Engineer: The target is an endonuclease VII domain-containing protein from Micrococcaceae, possibly just one domain of it: MDPLLAVRIRQRYGITAVEYAAMLLDQHNLCAVCEKLRPLHVDHCHITGKVRGLVCRPCNTGMGMFNDDADRLLAAAEYITYHKDMMD

The starting antibody Fv, numbered sequentially along each chain, is: VH: EVQLVESGGGLVQPGGSLRLSCATSGFPVSFQSMSWVRQPPGKALEWLGFISKGRYSGTTEYSASVKGRFSISRDNSQSILYLQMNTLRAEDSATYYCARGGRFGLALAYWGQGTSVTVSS VL: DIVMTQSPSSLAVSAGEKVTMSCKSSQSLFHSKLGVSLLAWYQQKPGQSPKLLIYWASTRQSGVPDRFTGSGSGTDFTLTINGVQAEDLAVYYCKQYLSLPTFGGGTKLELK

Co-folded model of the target and the binder:
């Protein structure tokens, strides 16, 4: 891990380089949300400040655009599922 | 609050089958690796196997003592972990625990209360 | 498979005494990418489920009293209880998780 990145992660999120590496290994280098192999960012709860995991930018941005509102994300998933073309 | 509750234990004949359930709450079952661990009466803990985290990428591994006879699966929608036990033997008599890893690795930070399995004729 | 050997199998001490117990692995538990040994200690009180005490050989789990100290690296590990209390009556297990996890045989702690 880049030493400057390790310092910034510890200062901003309160996790050590070992903790970051352990999370990465635990996730098999995959995004915690979509499970795709992509560059990962530290994700944290905007309310508590606690680190949730490592996620790719599209998943992080997508959750942020929904204001981390799980009910809205569930509703969006249901809406997409209902309108898929296979219903014809 | 994280909770793990095992069920499905009981008395079974040698050669029989039994399926144990571990109802999980306070987290989605696919978000952490999940292990089964057993303990025969008065004996040491024995790790049996796990299913790795990941809704799409979960994989299983087993100890040599149960590989080929036991299988681990989960139902992500119901948040239930399963242990299917086939070709049971007397030495499989034990208390069976489900346990959860943590975000920093595979140390088992959360354990259920256990369910008892007795294999006898 | 990595064999874990615990000693002694049991011991009895008076309250307030210092207790040490040993865990040895058949091969190194050091994870080169993490820079730590993948060794955990568990406490199991009579009639209860195991409880995680120590992970990464020396890191205390949240809520574990300071009297519990894990030490060692490589193949030789020690759990120390500084000032044993009545509630510490339990069997203590070490477990490696570098590869397919394996437990030691346990050390039973009794109080006189």

Analyst: All structures and effects here are computed predictions, not measurements.

Engineer: HC Lys53, in CDR-H2, packs against target Asp26 and forms a salt bridge with it. Is HC Lys53Arg beneficial, detrimental or neutral?

Analyst: Beneficial, by prediction, so this becomes the working design. Arginine keeps the salt bridge and also touches target Gln27, while HC Ser52 gains a hydrogen bond to target His28. The broader guanidinium group probably covers more of this helix while keeping the charge.

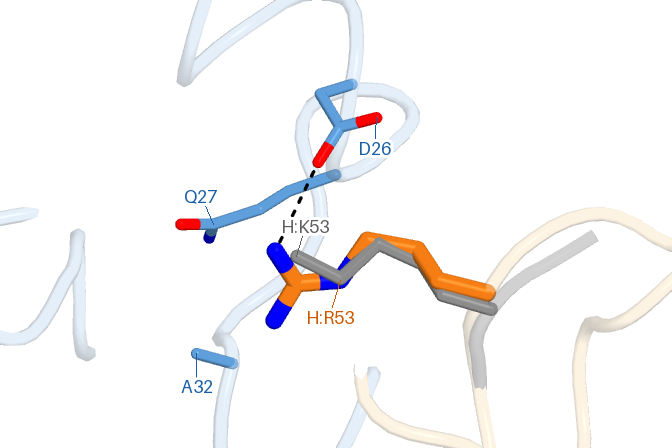
HC Lys53Arg near target Asp26, Gln27 and Ala32, with the old side chain gray, the new one orange and the target blue. In every panel, a dashed line is a polar contact in that particular model; the discussion ignores those that don't recur across predictions.

Engineer: HC Tyr56 packs against target Glu35 and makes a backbone hydrogen bond to it. With HC Ser52 bonded to His28, is binding preserved in HC Ser52Val + Tyr56Leu?

Analyst: No, predicted binding drops sharply, and no reliable pose emerges. Losing a hydroxyl and an aromatic ring may unsettle CDR-H2, but either change could be responsible.

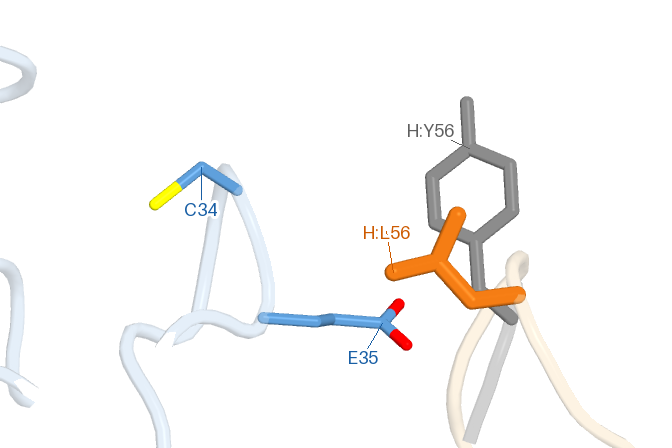
HC Tyr56Leu, overlaid on the earlier pose, with target Cys34 and Glu35.

Engineer: HC Arg55 makes a backbone hydrogen bond to target Glu35, and HC Arg103, in CDR-H3, grazes target Ile15, Met23 and Val51. Is HC Arg55Tyr + Arg103Phe worth it?

Analyst: Probably not; binding is predicted to fall. HC Tyr55 keeps the backbone bond and HC Phe103 packs against Met23, but HC Ser52 loses its bond to His28. Removing two positive charges near an acidic surface may be costly.

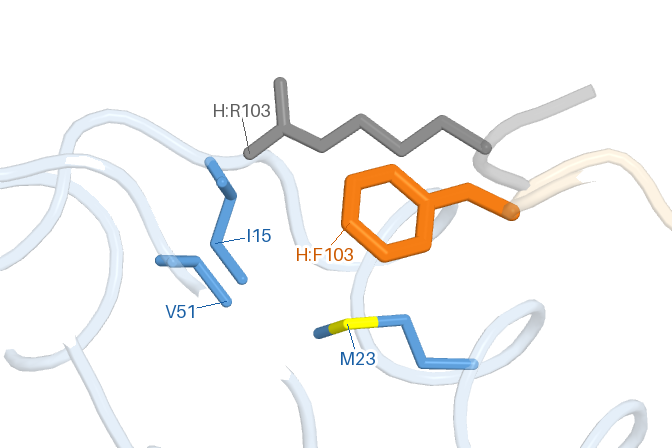
HC Arg103Phe with target Ile15, Met23 and Val51.

Engineer: HC Gly54 only brushes target Glu35. Does HC Gly54Ser help or hurt?

Analyst: It hurts predicted binding. The serine hydrogen-bonds to Glu35, but HC Tyr56 and HC Ser57 lose their backbone bonds to that residue, and the His28 bond goes too. Glycine probably permits a loop shape that serine disturbs.

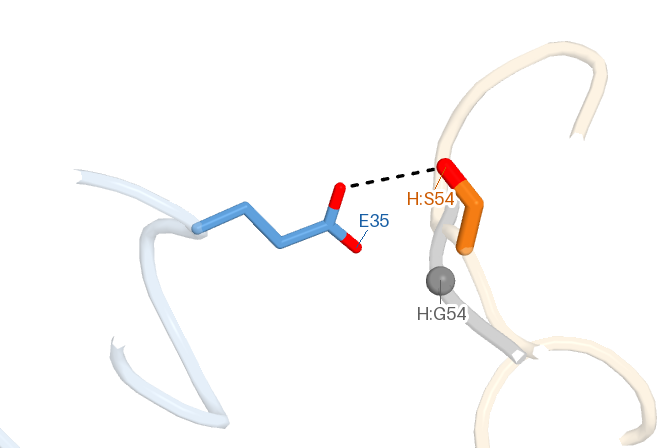
HC Gly54Ser beside target Glu35.

Engineer: Neither HC Ser33 in CDR-H1 nor LC Gln61 in CDR-L2 has a steady target contact. How would you label HC Ser33Asn + LC Gln61Glu?

Analyst: Neutral in the prediction, so neither is kept. HC Asn33 hydrogen-bonds to target Asp26, HC Phe104 reaches target Ile15, and LC Glu61 makes no lasting contact. The His28 bond is lost, perhaps offsetting the gains.

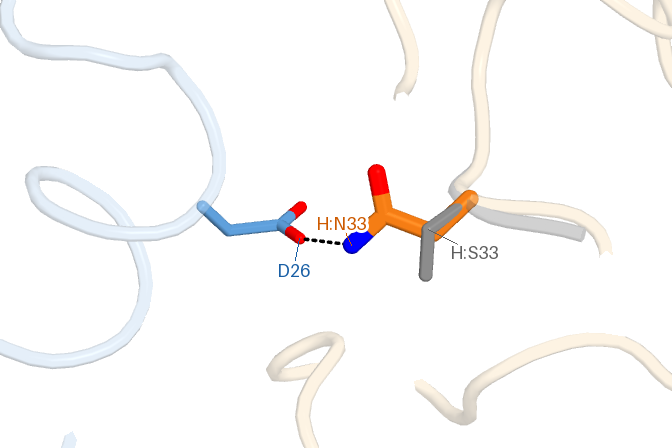
HC Ser33Asn beside target Asp26.

Engineer: In CDR-L1, LC Lys33 has no steady contact, while LC Leu34 lies against target Ala21, Ala22 and Leu25. Does binding survive LC Lys33Ile + Leu34Phe?

Analyst: It is predicted to be far weaker, with no dependable pose. Phenylalanine may be too bulky against that helix, or isoleucine may alter the loop; the pair doesn't distinguish them.

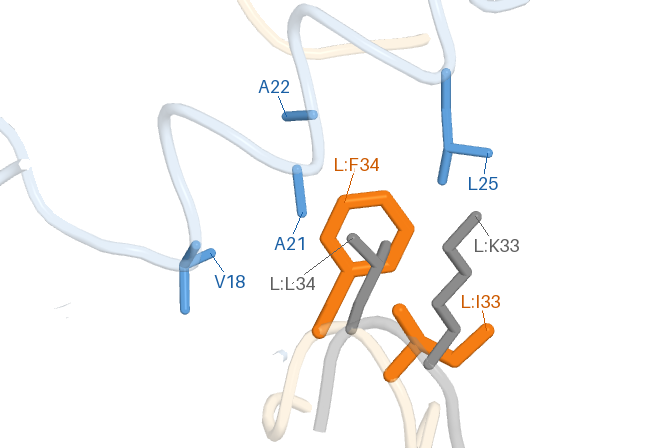
LC Lys33Ile + Leu34Phe with target Val18, Ala21, Ala22 and Leu25.

Engineer: Back to HC Arg55, bonded to target Glu35, and HC Arg103, grazing target Ile15, Met23 and Val51. Is HC Arg55Pro + Arg103Gln worthwhile?

Analyst: Probably not; weaker binding is expected. Proline, which has no backbone NH, touches Glu35 without the hydrogen bond, and the His28 bond disappears. That happens even as HC Gln103 packs against Met23 and bonds to Val51's backbone, and HC Tyr56 reaches target Cys34. Both designs replacing HC Arg55 fare worse, though neither isolates it.

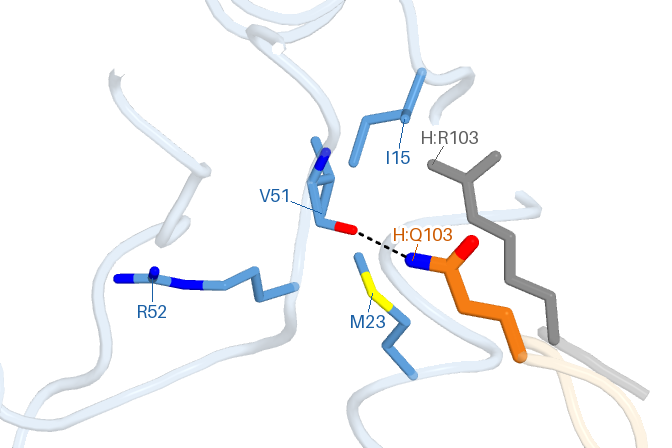
HC Arg103Gln with target Ile15, Met23, Val51 and Arg52.

Engineer: HC Arg53 pairs with target Asp26 and touches Gln27; LC Trp56 covers target Val18, Glu19 and Ala22. Does HC Arg53Tyr + LC Trp56Asn help or hurt?

Analyst: It hurts badly in the prediction, leaving no credible pose. A salt bridge and a large packing surface are removed together, and either loss might be enough.

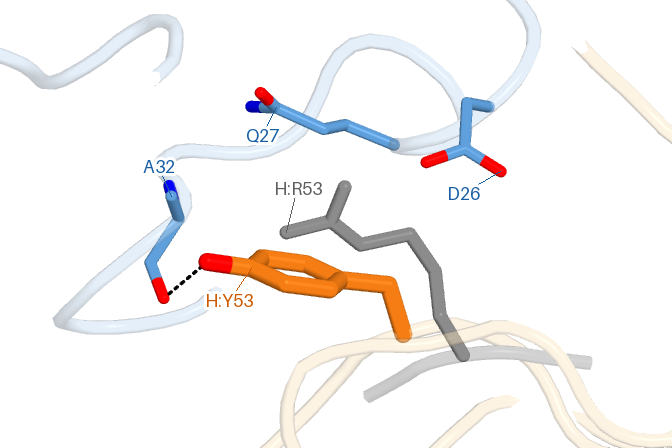
HC Arg53Tyr with target Asp26, Gln27 and Ala32.

Engineer: HC Arg103 still skims target Ile15, Met23 and Val51, and HC Gly105 skims target Asp26. What label fits HC Arg103Phe + Gly105Ser?

Analyst: Beneficial, as predicted, and both enter the working design. HC Phe103 packs against target Met23 and Arg52, and HC Leu106 now meets Ala22 and Asp26, although HC Ser105 has no steady contact. LC Leu34 lets go of target Leu25, and LC Trp56 of Ala22. A ring plausibly suits methionine and arginine neighbors better than a positive charge does. But HC Arg103Phe also appeared in a weaker design, so it can't take sole credit.

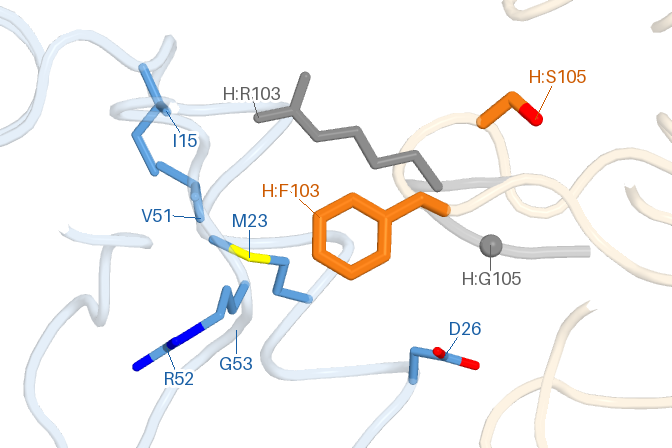
HC Arg103Phe + Gly105Ser with target Ile15, Met23, Asp26, Val51, Arg52 and Gly53.

Engineer: HC Ser52 hydrogen-bonds to target His28. Is binding preserved with HC Ser52Asn?

Analyst: Yes, essentially preserved in the prediction, and serine stays. Asparagine only grazes His28, while LC Leu34 regains target Leu25. That hydrogen bond seems dispensable.

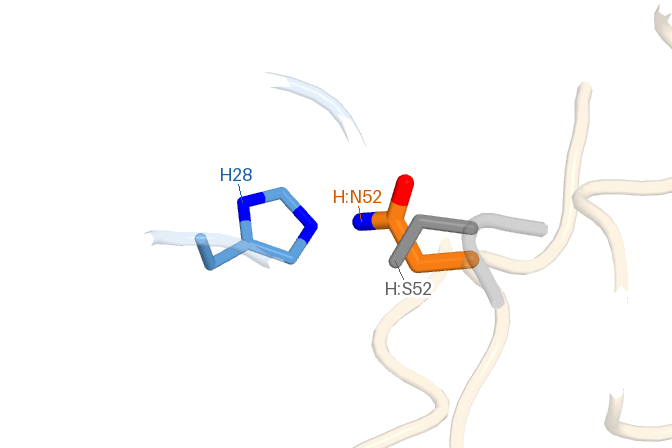
HC Ser52Asn beside target His28.

Engineer: HC Leu106 rests against target Ala22 and Asp26. Is HC Leu106Asp worth making?

Analyst: Probably not; predicted binding declines, even though LC Leu34 recovers target Leu25. The new carboxylate sits close to Asp26, so charge repulsion likely compounds the loss of leucine's packing.

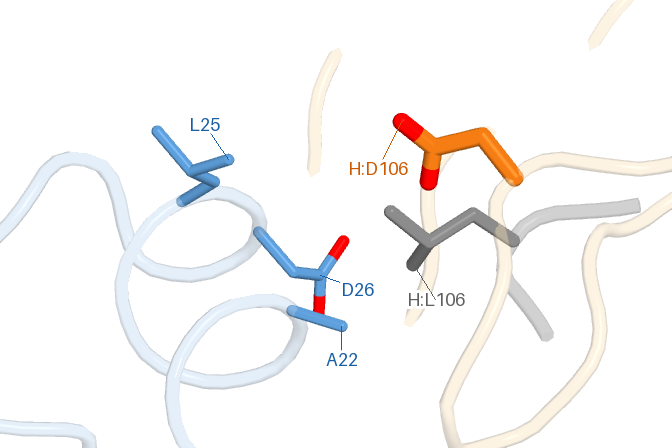
HC Leu106Asp with target Ala22, Leu25 and Asp26.

Engineer: HC Gln32, in CDR-H1, makes only glancing contact with target Asp26. Does HC Gln32Phe help or hurt?

Analyst: It helps predicted binding and joins the working design. The phenylalanine has no steady target contact, but HC Arg53 gains a backbone hydrogen bond to target His28. The effect may be indirect, through loop positioning; the contacts don't fully explain it.

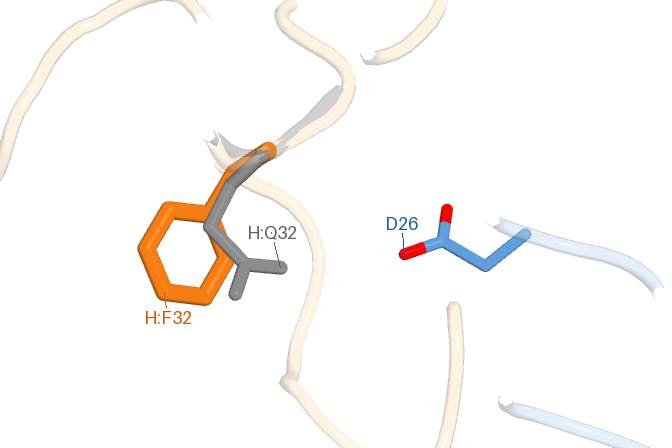
HC Gln32Phe near target Asp26.

Engineer: HC Arg53 now engages target Asp26, Gln27 and His28, and LC Val36 touches target Val18. How do you classify HC Arg53Tyr + LC Val36Phe?

Analyst: Strongly detrimental by prediction, with no trustworthy pose. Both designs carrying HC Arg53Tyr fall steeply, which points to the lost salt bridge. Each has a second change, though, and here phenylalanine could crowd Val18.

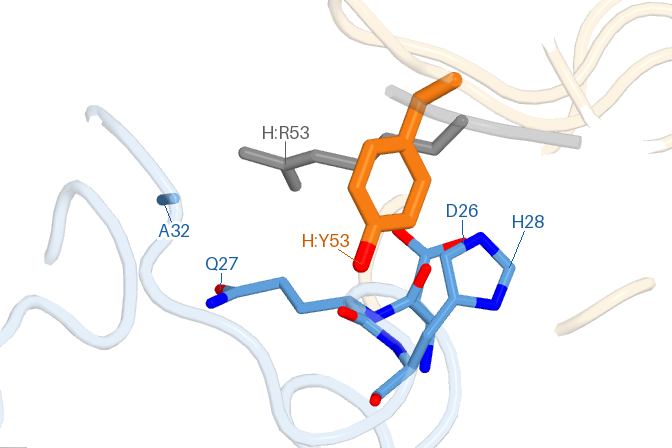
HC Arg53Tyr, overlaid on the earlier pose, with target Asp26, Gln27, His28 and Ala32.

Engineer: HC Leu106 still packs against target Ala22 and Asp26. Does binding hold with HC Leu106Tyr?

Analyst: No, it's predicted to be reduced. Tyrosine hydrogen-bonds to the backbone of Ala22 and Asp26 and packs against Leu25 and Asp26, while LC Leu34 also regains Leu25. Those contacts don't explain the decline. With aspartate also worse, the site may prefer a medium-sized nonpolar side chain.

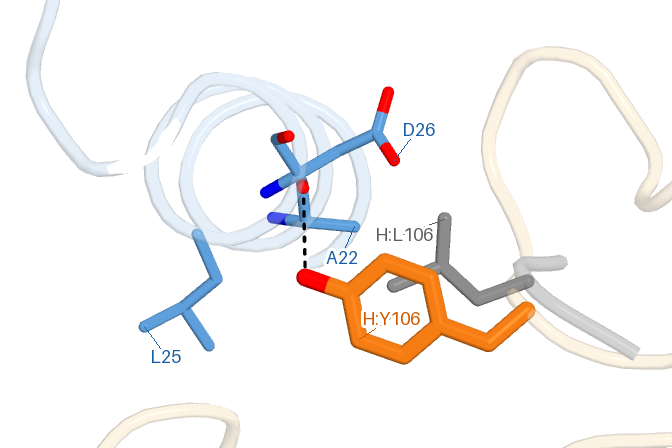
HC Leu106Tyr with target Ala22, Leu25 and Asp26.

Engineer: HC Gly101, in CDR-H3, has no steady target contact. Is HC Gly101Pro worth it?

Analyst: Not for binding; little change is expected, so glycine stays. Proline makes no lasting contact either, and both HC Ser52 and HC Arg53 lose their bonds to target His28, again suggesting those bonds aren't essential.

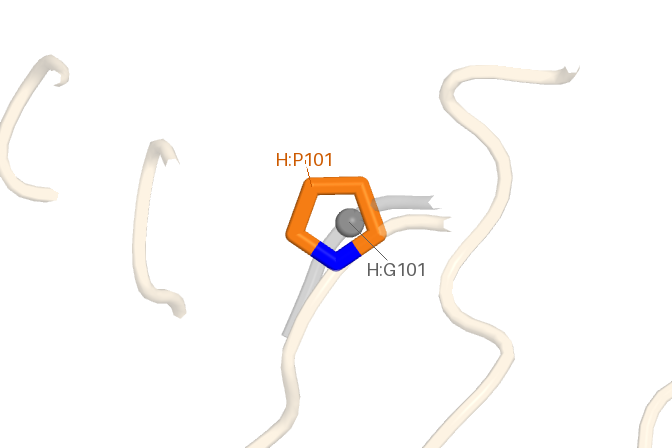
HC Gly101Pro, with no target residue close enough to draw.

Engineer: Which design is best overall?

Analyst: The one with HC Gln32Phe + Lys53Arg + Arg103Phe + Gly105Ser. It is predicted to bind far better than the start, with moderate confidence in the modelled interface: VH: EVQLVESGGGLVQPGGSLRLSCATSGFPVSFFSMSWVRQPPGKALEWLGFISRGRYSGTTEYSASVKGRFSISRDNSQSILYLQMNTLRAEDSATYYCARGGFFSLALAYWGQGTSVTVSS VL: DIVMTQSPSSLAVSAGEKVTMSCKSSQSLFHSKLGVSLLAWYQQKPGQSPKLLIYWASTRQSGVPDRFTGSGSGTDFTLTINGVQAEDLAVYYCKQYLSLPTFGGGTKLELK

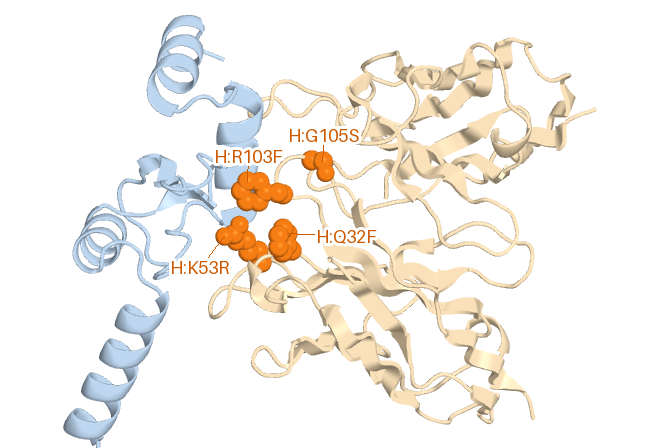
The final complex, target pale blue and binder pale orange, with side chains that differ from the start as orange spheres.

Engineer: What does this target want from a binder?

Analyst: The predictions favor arginine at HC 53 against target Asp26, and a CDR-H2 shape that keeps glycine at HC 54 and lets HC Arg55, Tyr56 and Ser57 make backbone bonds to target Glu35.

Along the target helix from Val18 to Asp26, they favor nonpolar packing: HC Phe103, introduced with HC Ser105, and HC Phe104 on Met23, HC Leu106 on Ala22, and LC Leu34, Val36 and Trp56 toward Val18 and Ala21. Phenylalanine is also favored at HC 32, apparently indirectly.

They disfavor aspartate or tyrosine at HC 106 and serine at HC 54. Paired changes also warn against removing the charge at HC 53 or 55, enlarging LC 34 or 36, or losing the ring at position 56 of either chain. An added hydrogen bond alone doesn't ensure better predicted binding.